# Reading a minibinder interface on POP5

The target is POP5 from chalcid wasps (Chalcidoidea), a protein subunit of the RNA-processing enzymes ribonuclease P and MRP. The site combines helices toward the end of its chain with neighboring strands and loops.

Target sequence: MVRYKNRYITIQVSSKKEKFANKPLNLKPQAVHEAIQKKVLEMYGDYGIAAIKAGFSAKYCNAHTRIALIKIRHGPHMFLLKALPKINDVGGNHVNVKIMYIGATMKHCFIFIKNYQREKLQSMWKEMKNDNERKELEKALMTMDPAMKDLL

Starting 64-residue minibinder: DERERIIEEIKEAVEELEEKEKDSEAYRRLAKEVEKVVKIVERSKLSPKIIEFVLDFLELFAFI

Predicted complex (target, then binder):
């Protein structure tokens, strides 16, 4: 069975300047897609646009974490490695874009995102007043991990 | 009140998960585990900030 070689790029988009960290950012797949195409066009012209056209899509966008997952063919993904950090505008917002992870499969990227979110949650455990609620939630979240393996 | 709004967003995310692949045994098992998480959240006194992390995990799973 013939399969195309893909790369999956996990990015985080953050508002620049005085608005820090925990503020949600309305990330829509179309806005992320358009911002990338605009930067690739600016840097590489029609050649870059044609190179990424097949197989390029934004797959996952979460407003609270500001994380997006980008699918692209192997080879053309090199245009995105250069373009992504130079994006300053997504959906009308002035932003910084950080590449967090590059994976060969969506599964690896989802595991990365899950572990990132787990680490952020764990940094907040110290602020919780009720150890029982912490333990119950942690147990429940850990139980979902095996179920996720069955889907992948 | 803020807590209850976030809980409603969590329930909406669960409904999206259930609609994706209704007849898959793997999705059925995931949905059962998610229901356990929802019950813990509903009975808990966890802050809205912690509950938002639960929503973030559910949104991630909805795209698998």
């Amino acid at each position: 069975m013939v399969r195309y070689k893909n790369r999956y790029i996990t990015i985080q988009v953050s508002s620049k300047k005085e608005k820090f960290a925990n503020k949600p950012l309305n990330l829509k797949p179309q806005a992320v897609h358009e911002a990338i195409q605009k930067k690739v066009l600016e840097m590489y012209g029609d050649y870059g646009i044609a190179a990424i056209k097949a197989g390029f899509s934004a797959k996952y966008c979460n407003a609270h974490t500001r994380i997006a997952l980008i699918k692209i063919r192997h080879g053309p993904h090199m245009f995105l490695l250069k373009a992504l950090p130079k994006i300053n505008d997504v959906g009308g917002n002035h932003v910084n874009v950080k590449i967090m992870y590059i994976g060969a499969t969506m599964k690896h990227c989802f595991i990365f995102i899950k572990n990132y979110q787990r680490e952020k949650l764990q940094s907040m455990w110290k602020e919780m007043k009720n150890d029982n609620e912490r333990k119950e939630l942690e147990k429940a979240l850990m139980t979902m991990d095996p179920a996720m393996k069955d889907l992948l | 009140d803020e807590r209850e709004r976030i809980i409603e967003e969590i329930k909406e995310a669960v409904e999206e998960l259930e609609e994706k692949e209704k007849d898959s045994e793997a999705y059925r098992r995931l949905a059962k585990e998610v229901e356990k998480v929802v019950k813990i959240v509903e009975r808990s006194k966890l802050s809205p900030k912690i509950i938002e992390f639960v929503l973030d995990f559910l949104e991630l799973f909805a795209f698998i």

Every structure here, and every verdict on binding, comes from computation rather than measurement. Each variant is compared with the parent, the best design so far. The starting design has no reliable modelled position on the target.

## Phe53 to Tyr and Phe63 to His

Is this variant predicted to bind the target worse?

Result: No, about equally. Position 53 in the binder's third helix gains a hydroxyl, and position 63 in its tail gets a more polar ring. Neither design docks convincingly, so there are no contacts to compare.

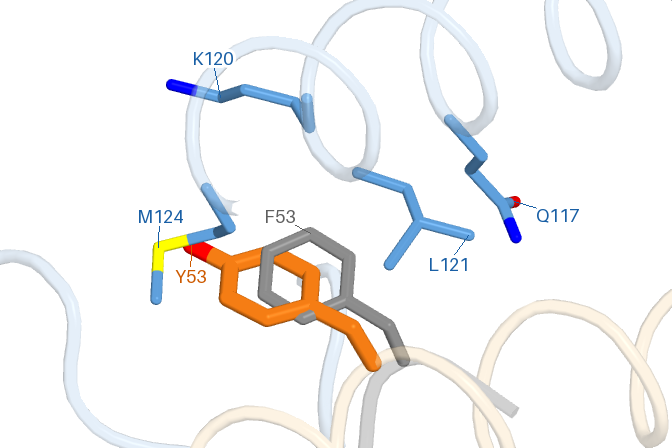
Phe53 to Tyr near target Gln117, Lys120, Leu121 and Met124, with the old side chain gray, the new one orange and target residues blue. The close-ups each come from a single predicted structure, whose polar contacts are dashed; some don't hold up in repeat predictions, and the text doesn't count them.

## Lys45 to Arg and Phe57 to Tyr

What is your estimate: does this pair strengthen, weaken or preserve binding?

Result: It weakens predicted binding. Binder loop position 45 stays positive, while position 57 in the third helix gains a hydroxyl. Both placements are uncertain, leaving the decline unexplained.

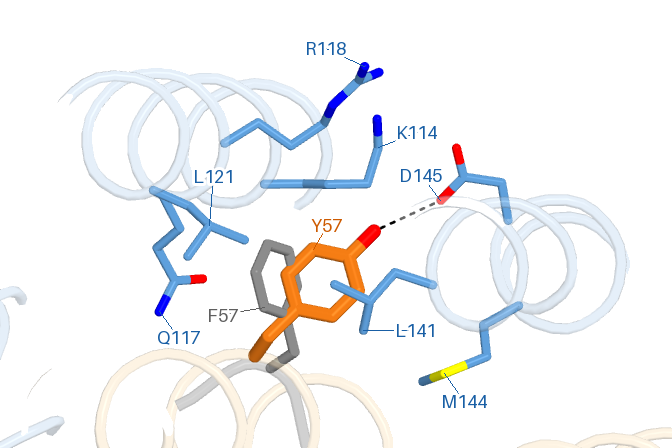
Phe57 to Tyr near target Lys114, Leu121, Leu141 and Met144.

## Val37 to Ala

Does this variant represent an improvement in predicted binding?

Result: No, a regression. The binder's second helix loses two methyl groups. Less hydrophobic surface could be the reason, but no dependable contacts confirm it.

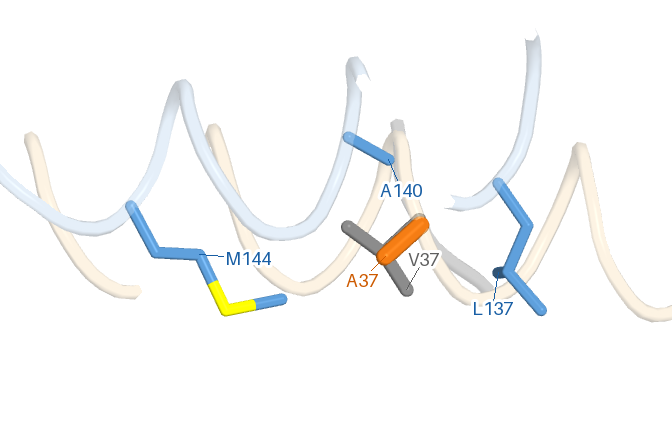
Val37 to Ala near target Leu137, Ala140 and Met144.

## Tyr27 to Trp and Leu58 to Lys

Would these mutations be worth keeping?

Result: No, predicted binding declines. The binder's second helix gains a larger ring, and its third trades a hydrophobic side chain for a charged one. Without a settled complex, we cannot blame either.

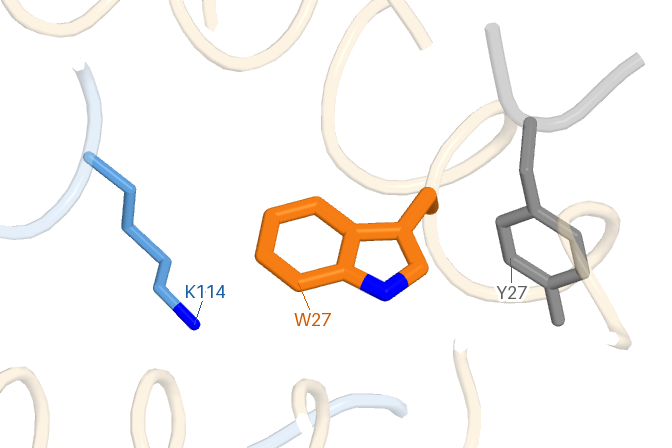
Tyr27 to Trp near target Lys114, with the old binder laid onto the new pose.

## Glu33 to Leu and Lys45 to Arg

Is this variant expected to bind better, worse or the same as the parent?

Result: Worse. The binder's second helix swaps an acid for a hydrophobic group, and the following loop keeps its charge. Docking remains too uncertain to show why.

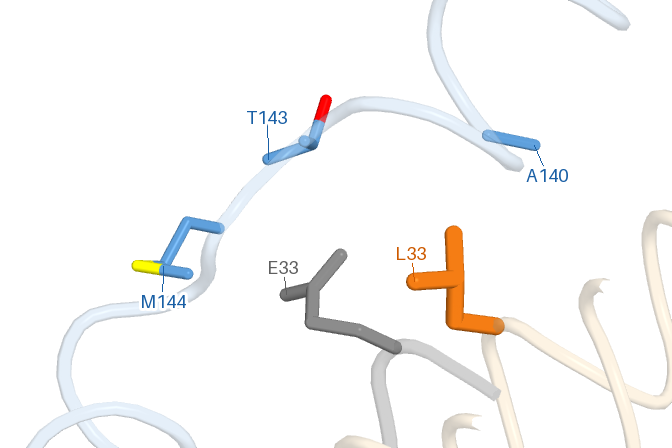
Glu33 to Leu near target Ala140, Thr143 and Met144.

## Glu52 to Gln and Leu55 to Lys

Is this variant going to bind worse, according to the prediction?

Result: No, about equally. Both mutations lie in the binder's third helix. Contacts can now be read: Gln52 rests against target His64 and hydrogen-bonds to it, while Lys55 makes no lasting contact. The starting design nevertheless remains the parent.

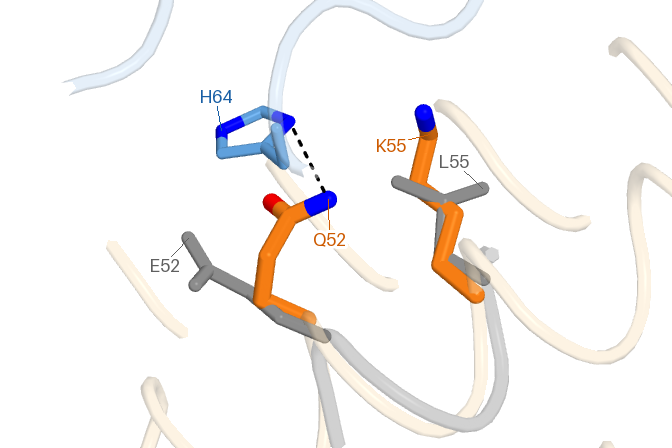
Glu52 to Gln and Leu55 to Lys, with target His64.

## Phe53 to Val and Leu58 to Ile

Would you estimate that this pair strengthens, weakens or preserves binding?

Result: It strengthens binding greatly, by this estimate. Where the parent had no clear placement, Val53 in the binder's third helix now nestles against target Lys120, Leu121 and Met124. Ile58, on the same helix, has no consistent partner.

A compact hydrophobic side chain may let the helices approach more closely than Phe or Tyr did. But the mutations arrive together, so neither earns sole credit. This variant becomes the parent.

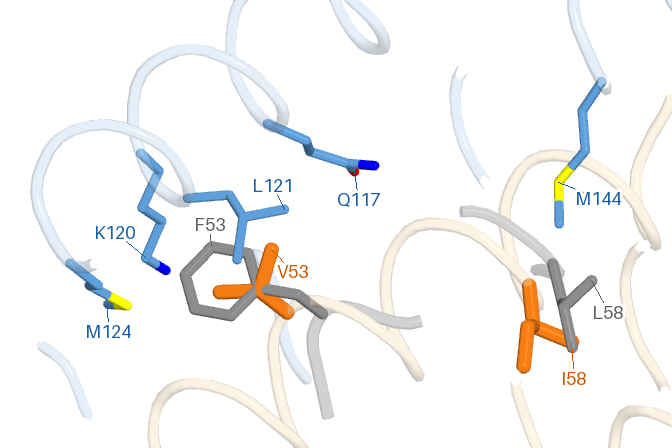
Phe53 to Val and Leu58 to Ile near target Lys120, Leu121, Met124 and Met144.

## Phe63 to Ile

Does this mutation improve computed binding?

Result: No, it is a step back. In the binder's tail, Ile63 touches target Tyr60 and Phe110, just as Phe63 did. A flat ring may suit these aromatic neighbors better than a branched chain. Elsewhere, binder Ile50 gains contact with target Met128, while binder Ser47 loses its hydrogen bond to target Glu127.

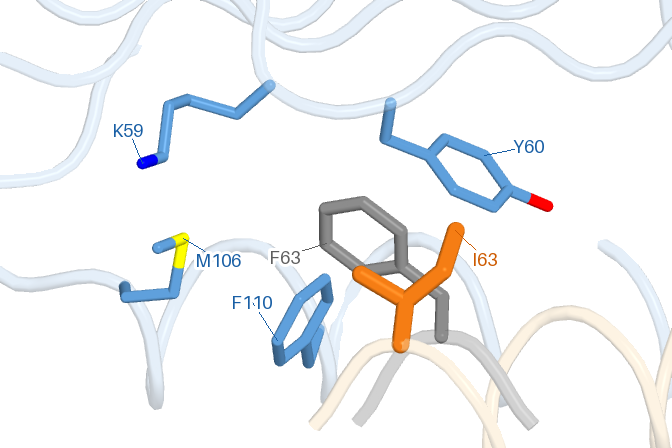
Phe63 to Ile near target Lys59, Tyr60, Met106 and Phe110.

## Arg43 to Thr and Ser44 to Asn

If this pair were adopted, would it be worth keeping?

Result: Not especially; predicted binding barely changes. Arg43, ending the binder's second helix, forms a salt bridge with target Glu136 that Thr cannot replace. In the adjoining loop, Ser44 grazes target Glu133, whereas Asn44 grazes Glu136. The bridge appears dispensable here, and the parent stays.

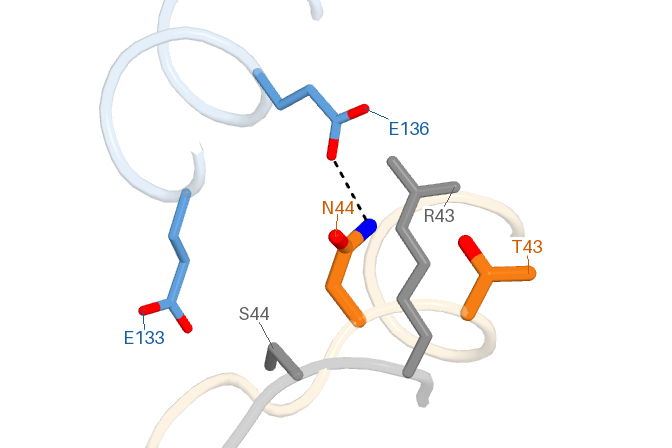
Arg43 to Thr and Ser44 to Asn near target Glu133 and Glu136.

## Glu33 to Ser and Lys49 to Arg

Is predicted binding better, worse or the same?

Result: Better. In the binder's second helix, Glu33 lay against target Thr143, while the smaller Ser33 meets Met144. In the third, Arg49 keeps lysine's contact with target Met124 and adds a salt bridge to Glu127.

Binder Ala26 and Tyr27 also reach target Ala147, and binder Val54 reaches Leu141, although the tail loses target Phe110. Closer seating, the new charge pair or both could explain the gain. Both mutations carry forward.

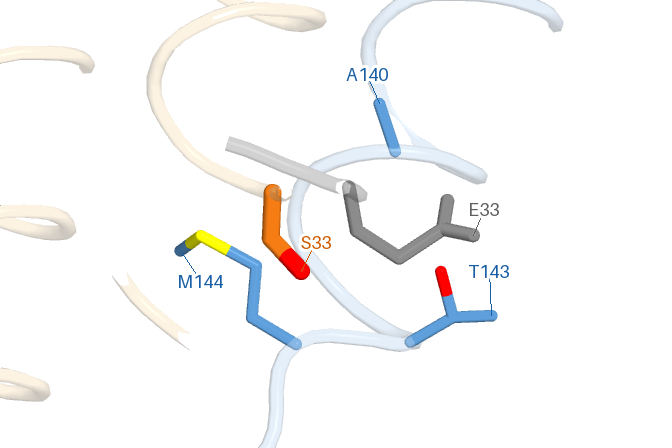
Glu33 to Ser near target Ala140, Thr143 and Met144.

## Val54 to Met and Phe63 to Trp

Should we expect this variant to bind worse?

Result: Yes, the prediction is worse. In the binder's third helix, Met54 keeps target Leu137 but trades Leu141 for Ala140. In the tail, Trp63 keeps target Lys59, Tyr60 and Met106, and exchanges Met148 and Leu151 for Phe110.

The binder shifts, its second helix giving up contacts with target Met144 and Ala147 for Leu151 and a salt bridge to Asp150. The added bulk may displace it, though either mutation could be responsible.

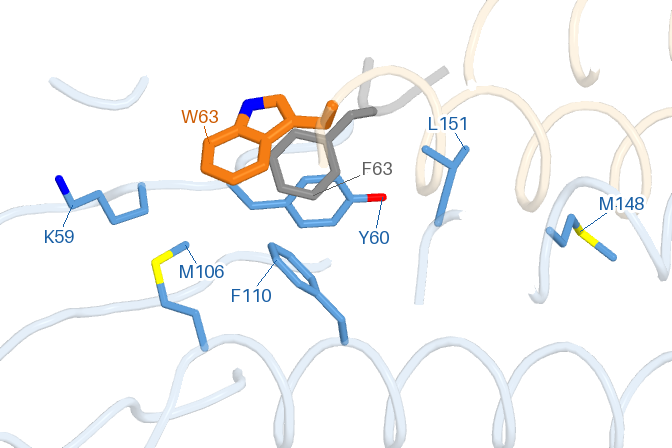
Phe63 to Trp near target Tyr60, Met106, Phe110 and Met148.

## Leu60 to Trp

By your best estimate, does this strengthen, weaken or preserve binding?

Result: It weakens predicted binding severely. Leu60, late in the binder's third helix, fits among target Tyr60, Phe110, Ile113 and Lys114. With Trp, the binder no longer finds a credible position. This largely hydrophobic pocket probably lacks room for a double ring.

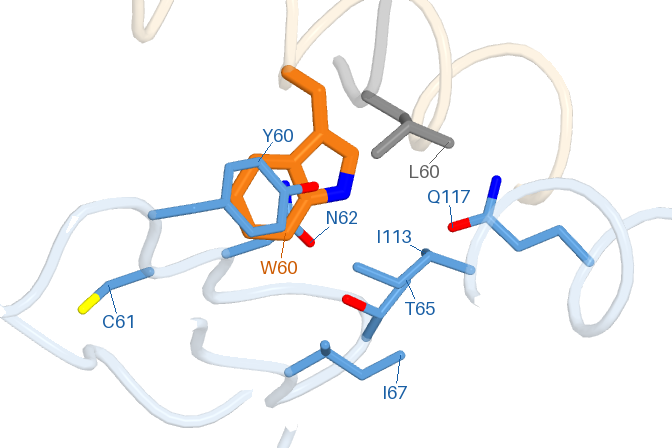
Leu60 to Trp near target Tyr60, Asn62, Ile113 and Gln117, with the variant laid onto the earlier design's pose.

## Arg29 to Gly

Is this variant an improvement in modelled binding?

Result: No, a regression. Arg29 in the binder's second helix only brushes target Asp145, and Gly29 has no stable contact. Some contacts appear elsewhere, but binder Tyr27 loses target Ala147, Phe61 loses Phe110, and Arg49 loses its salt bridge. Glycine tends to destabilize helices, which might explain such scattered effects.

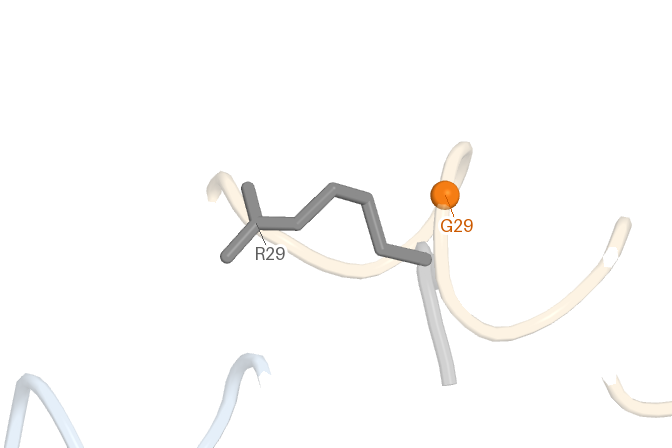
Arg29 to Gly, with the old binder laid onto the new pose and no target residue close enough to draw.

## Leu30 to Tyr and Leu60 to Glu

Would this pair be worth adopting for binding purposes?

Result: No, predicted binding declines sharply. In the parent, binder Leu30 in the second helix leans on target Met144, and Leu60 fills its pocket. The variant has no trustworthy docking. Burying a charge beside target Phe110 and Ile113 is plausibly costly, but the larger Tyr30 may contribute too.

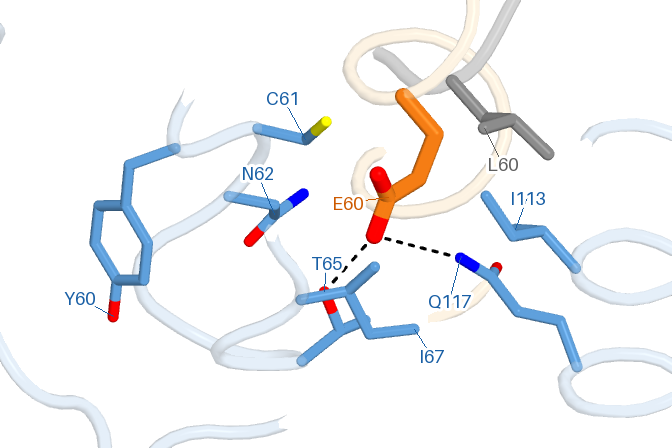
Leu60 to Glu near target Tyr60, Asn62, Ile113 and Gln117.

## Phe63 to His and Ile64 to Gln

Does the prediction make this variant better, worse or the same?

Result: Far worse. Binder Phe63 touched target Lys59, Tyr60, Met106, Met148 and Leu151, and His63 holds none of them. The terminal Gln64 meets target Met148, replacing Ile64's backbone hydrogen bond to Asn62. Binder Phe61 also loses target Phe110. A more polar tail seems poorly matched to this greasy patch.

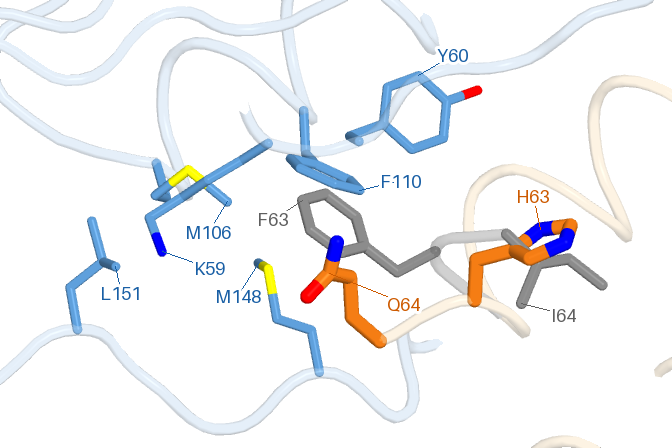
Phe63 to His and Ile64 to Gln near target Tyr60, Met106, Phe110 and Met148.

## Ile50 to Phe

Is this variant predicted to bind worse?

Result: No, better. Early in the binder's third helix, Ile50 touched target Met124 and Met128. Phe50 keeps both and extends to Trp125 and Glu127. The ring probably covers this broad, methionine-rich surface more fully.

Binder Ser44 gains a hydrogen bond to target Glu133, and Phe57 adds contacts with target Lys114 and Met144, while Val54 loses Leu137. This is the new parent.

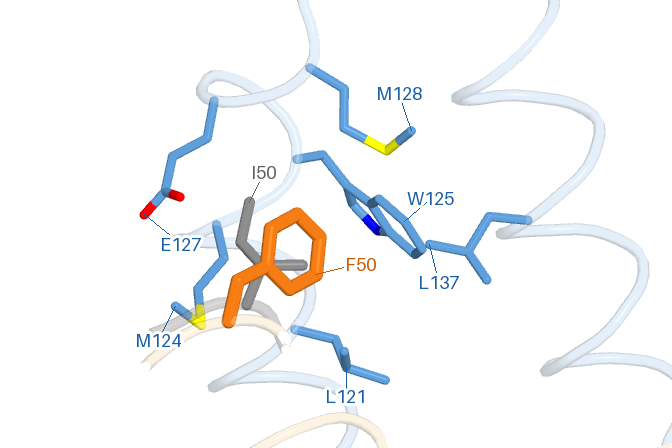
Ile50 to Phe near target Met124, Trp125, Glu127 and Met128.

## Glu59 to Ser and Phe63 to His

Do you estimate that this pair strengthens, weakens or preserves binding?

Result: It weakens binding, by this estimate. Ser59 in the binder's third helix retains hydrogen bonding to target Asn62, adds a backbone bond to it and touches His64. Yet His63 keeps only target Tyr60, losing Lys59, Leu69, Met106 and Met148. Binder Ser44 and Phe57 also surrender their recent gains. Lost hydrophobic packing may outweigh the added polar contact.

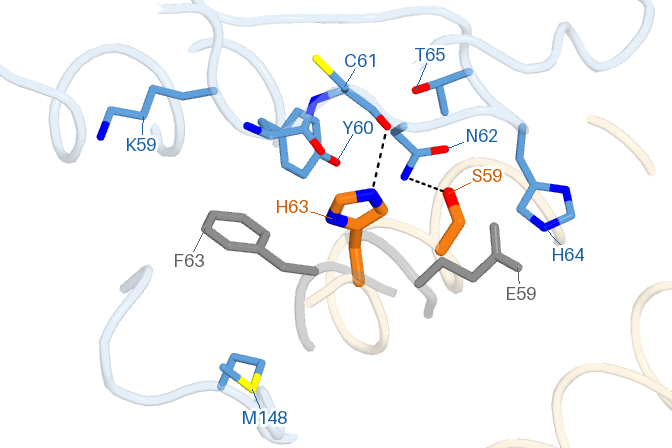
Glu59 to Ser and Phe63 to His near target Tyr60, Asn62, His64 and Met148.

## Asp56 to Asn and Phe63 to His

Does this variant represent an improvement in expected binding?

Result: No, a regression. Asp56 in the binder's third helix hydrogen-bonds to target His64 and makes a backbone hydrogen bond with Gln117, whereas Asn56 merely touches Thr65. His63 again retains only target Tyr60. Contacts elsewhere rearrange, with target Leu141 and Phe110 each losing a partner. Either mutation could account for the decline.

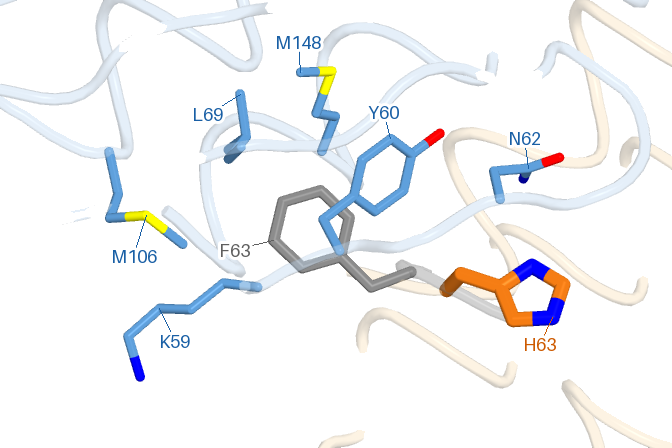
Phe63 to His near target Lys59, Tyr60, Leu69, Met106 and Met148.

## The resulting design

The best design overall carries Glu33 to Ser, Lys49 to Arg, Ile50 to Phe, Phe53 to Val and Leu58 to Ile. It is predicted to bind far better than the start, through a confidently modelled interface.

Final sequence: DERERIIEEIKEAVEELEEKEKDSEAYRRLAKSVEKVVKIVERSKLSPRFIEVVLDFIELFAFI

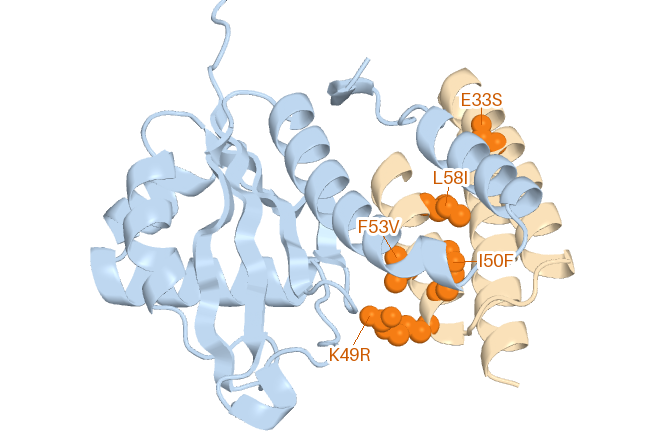
The final complex, with the target pale blue, the binder pale orange and side chains that differ from the start as orange spheres.

## What POP5 wants from a binder

The predictions favor a hydrophobic third helix with carefully sized side chains. Binder position 50 suits an aromatic ring against target Met124, Trp125 and Met128. Compact Val53 and Val54 meet target Leu121 and Leu141, Phe57 and Phe61 spread between target Lys114 and Met144, and Leu60 fits beside target Phe110 and Ile113. In the tail, Phe63 covers target Tyr60, Met106 and Met148.

The second helix lends support, with binder Leu30 and a small Ser33 against target Met144, and Val37 against Ala140 and Leu141. Polar links line the edges, including binder Asp56 to target His64 and Glu59 to Asn62. The salt bridge from binder Arg43 appears optional, and the one from Arg49 does not persist in the final model.

The predictions argue against Trp at binder position 60, Gly at 29, Ala at 37 and Ile at 63. Charge at 60, extra bulk at 54, and His or Trp at 63 also look unfavorable, though each was tried only alongside another mutation.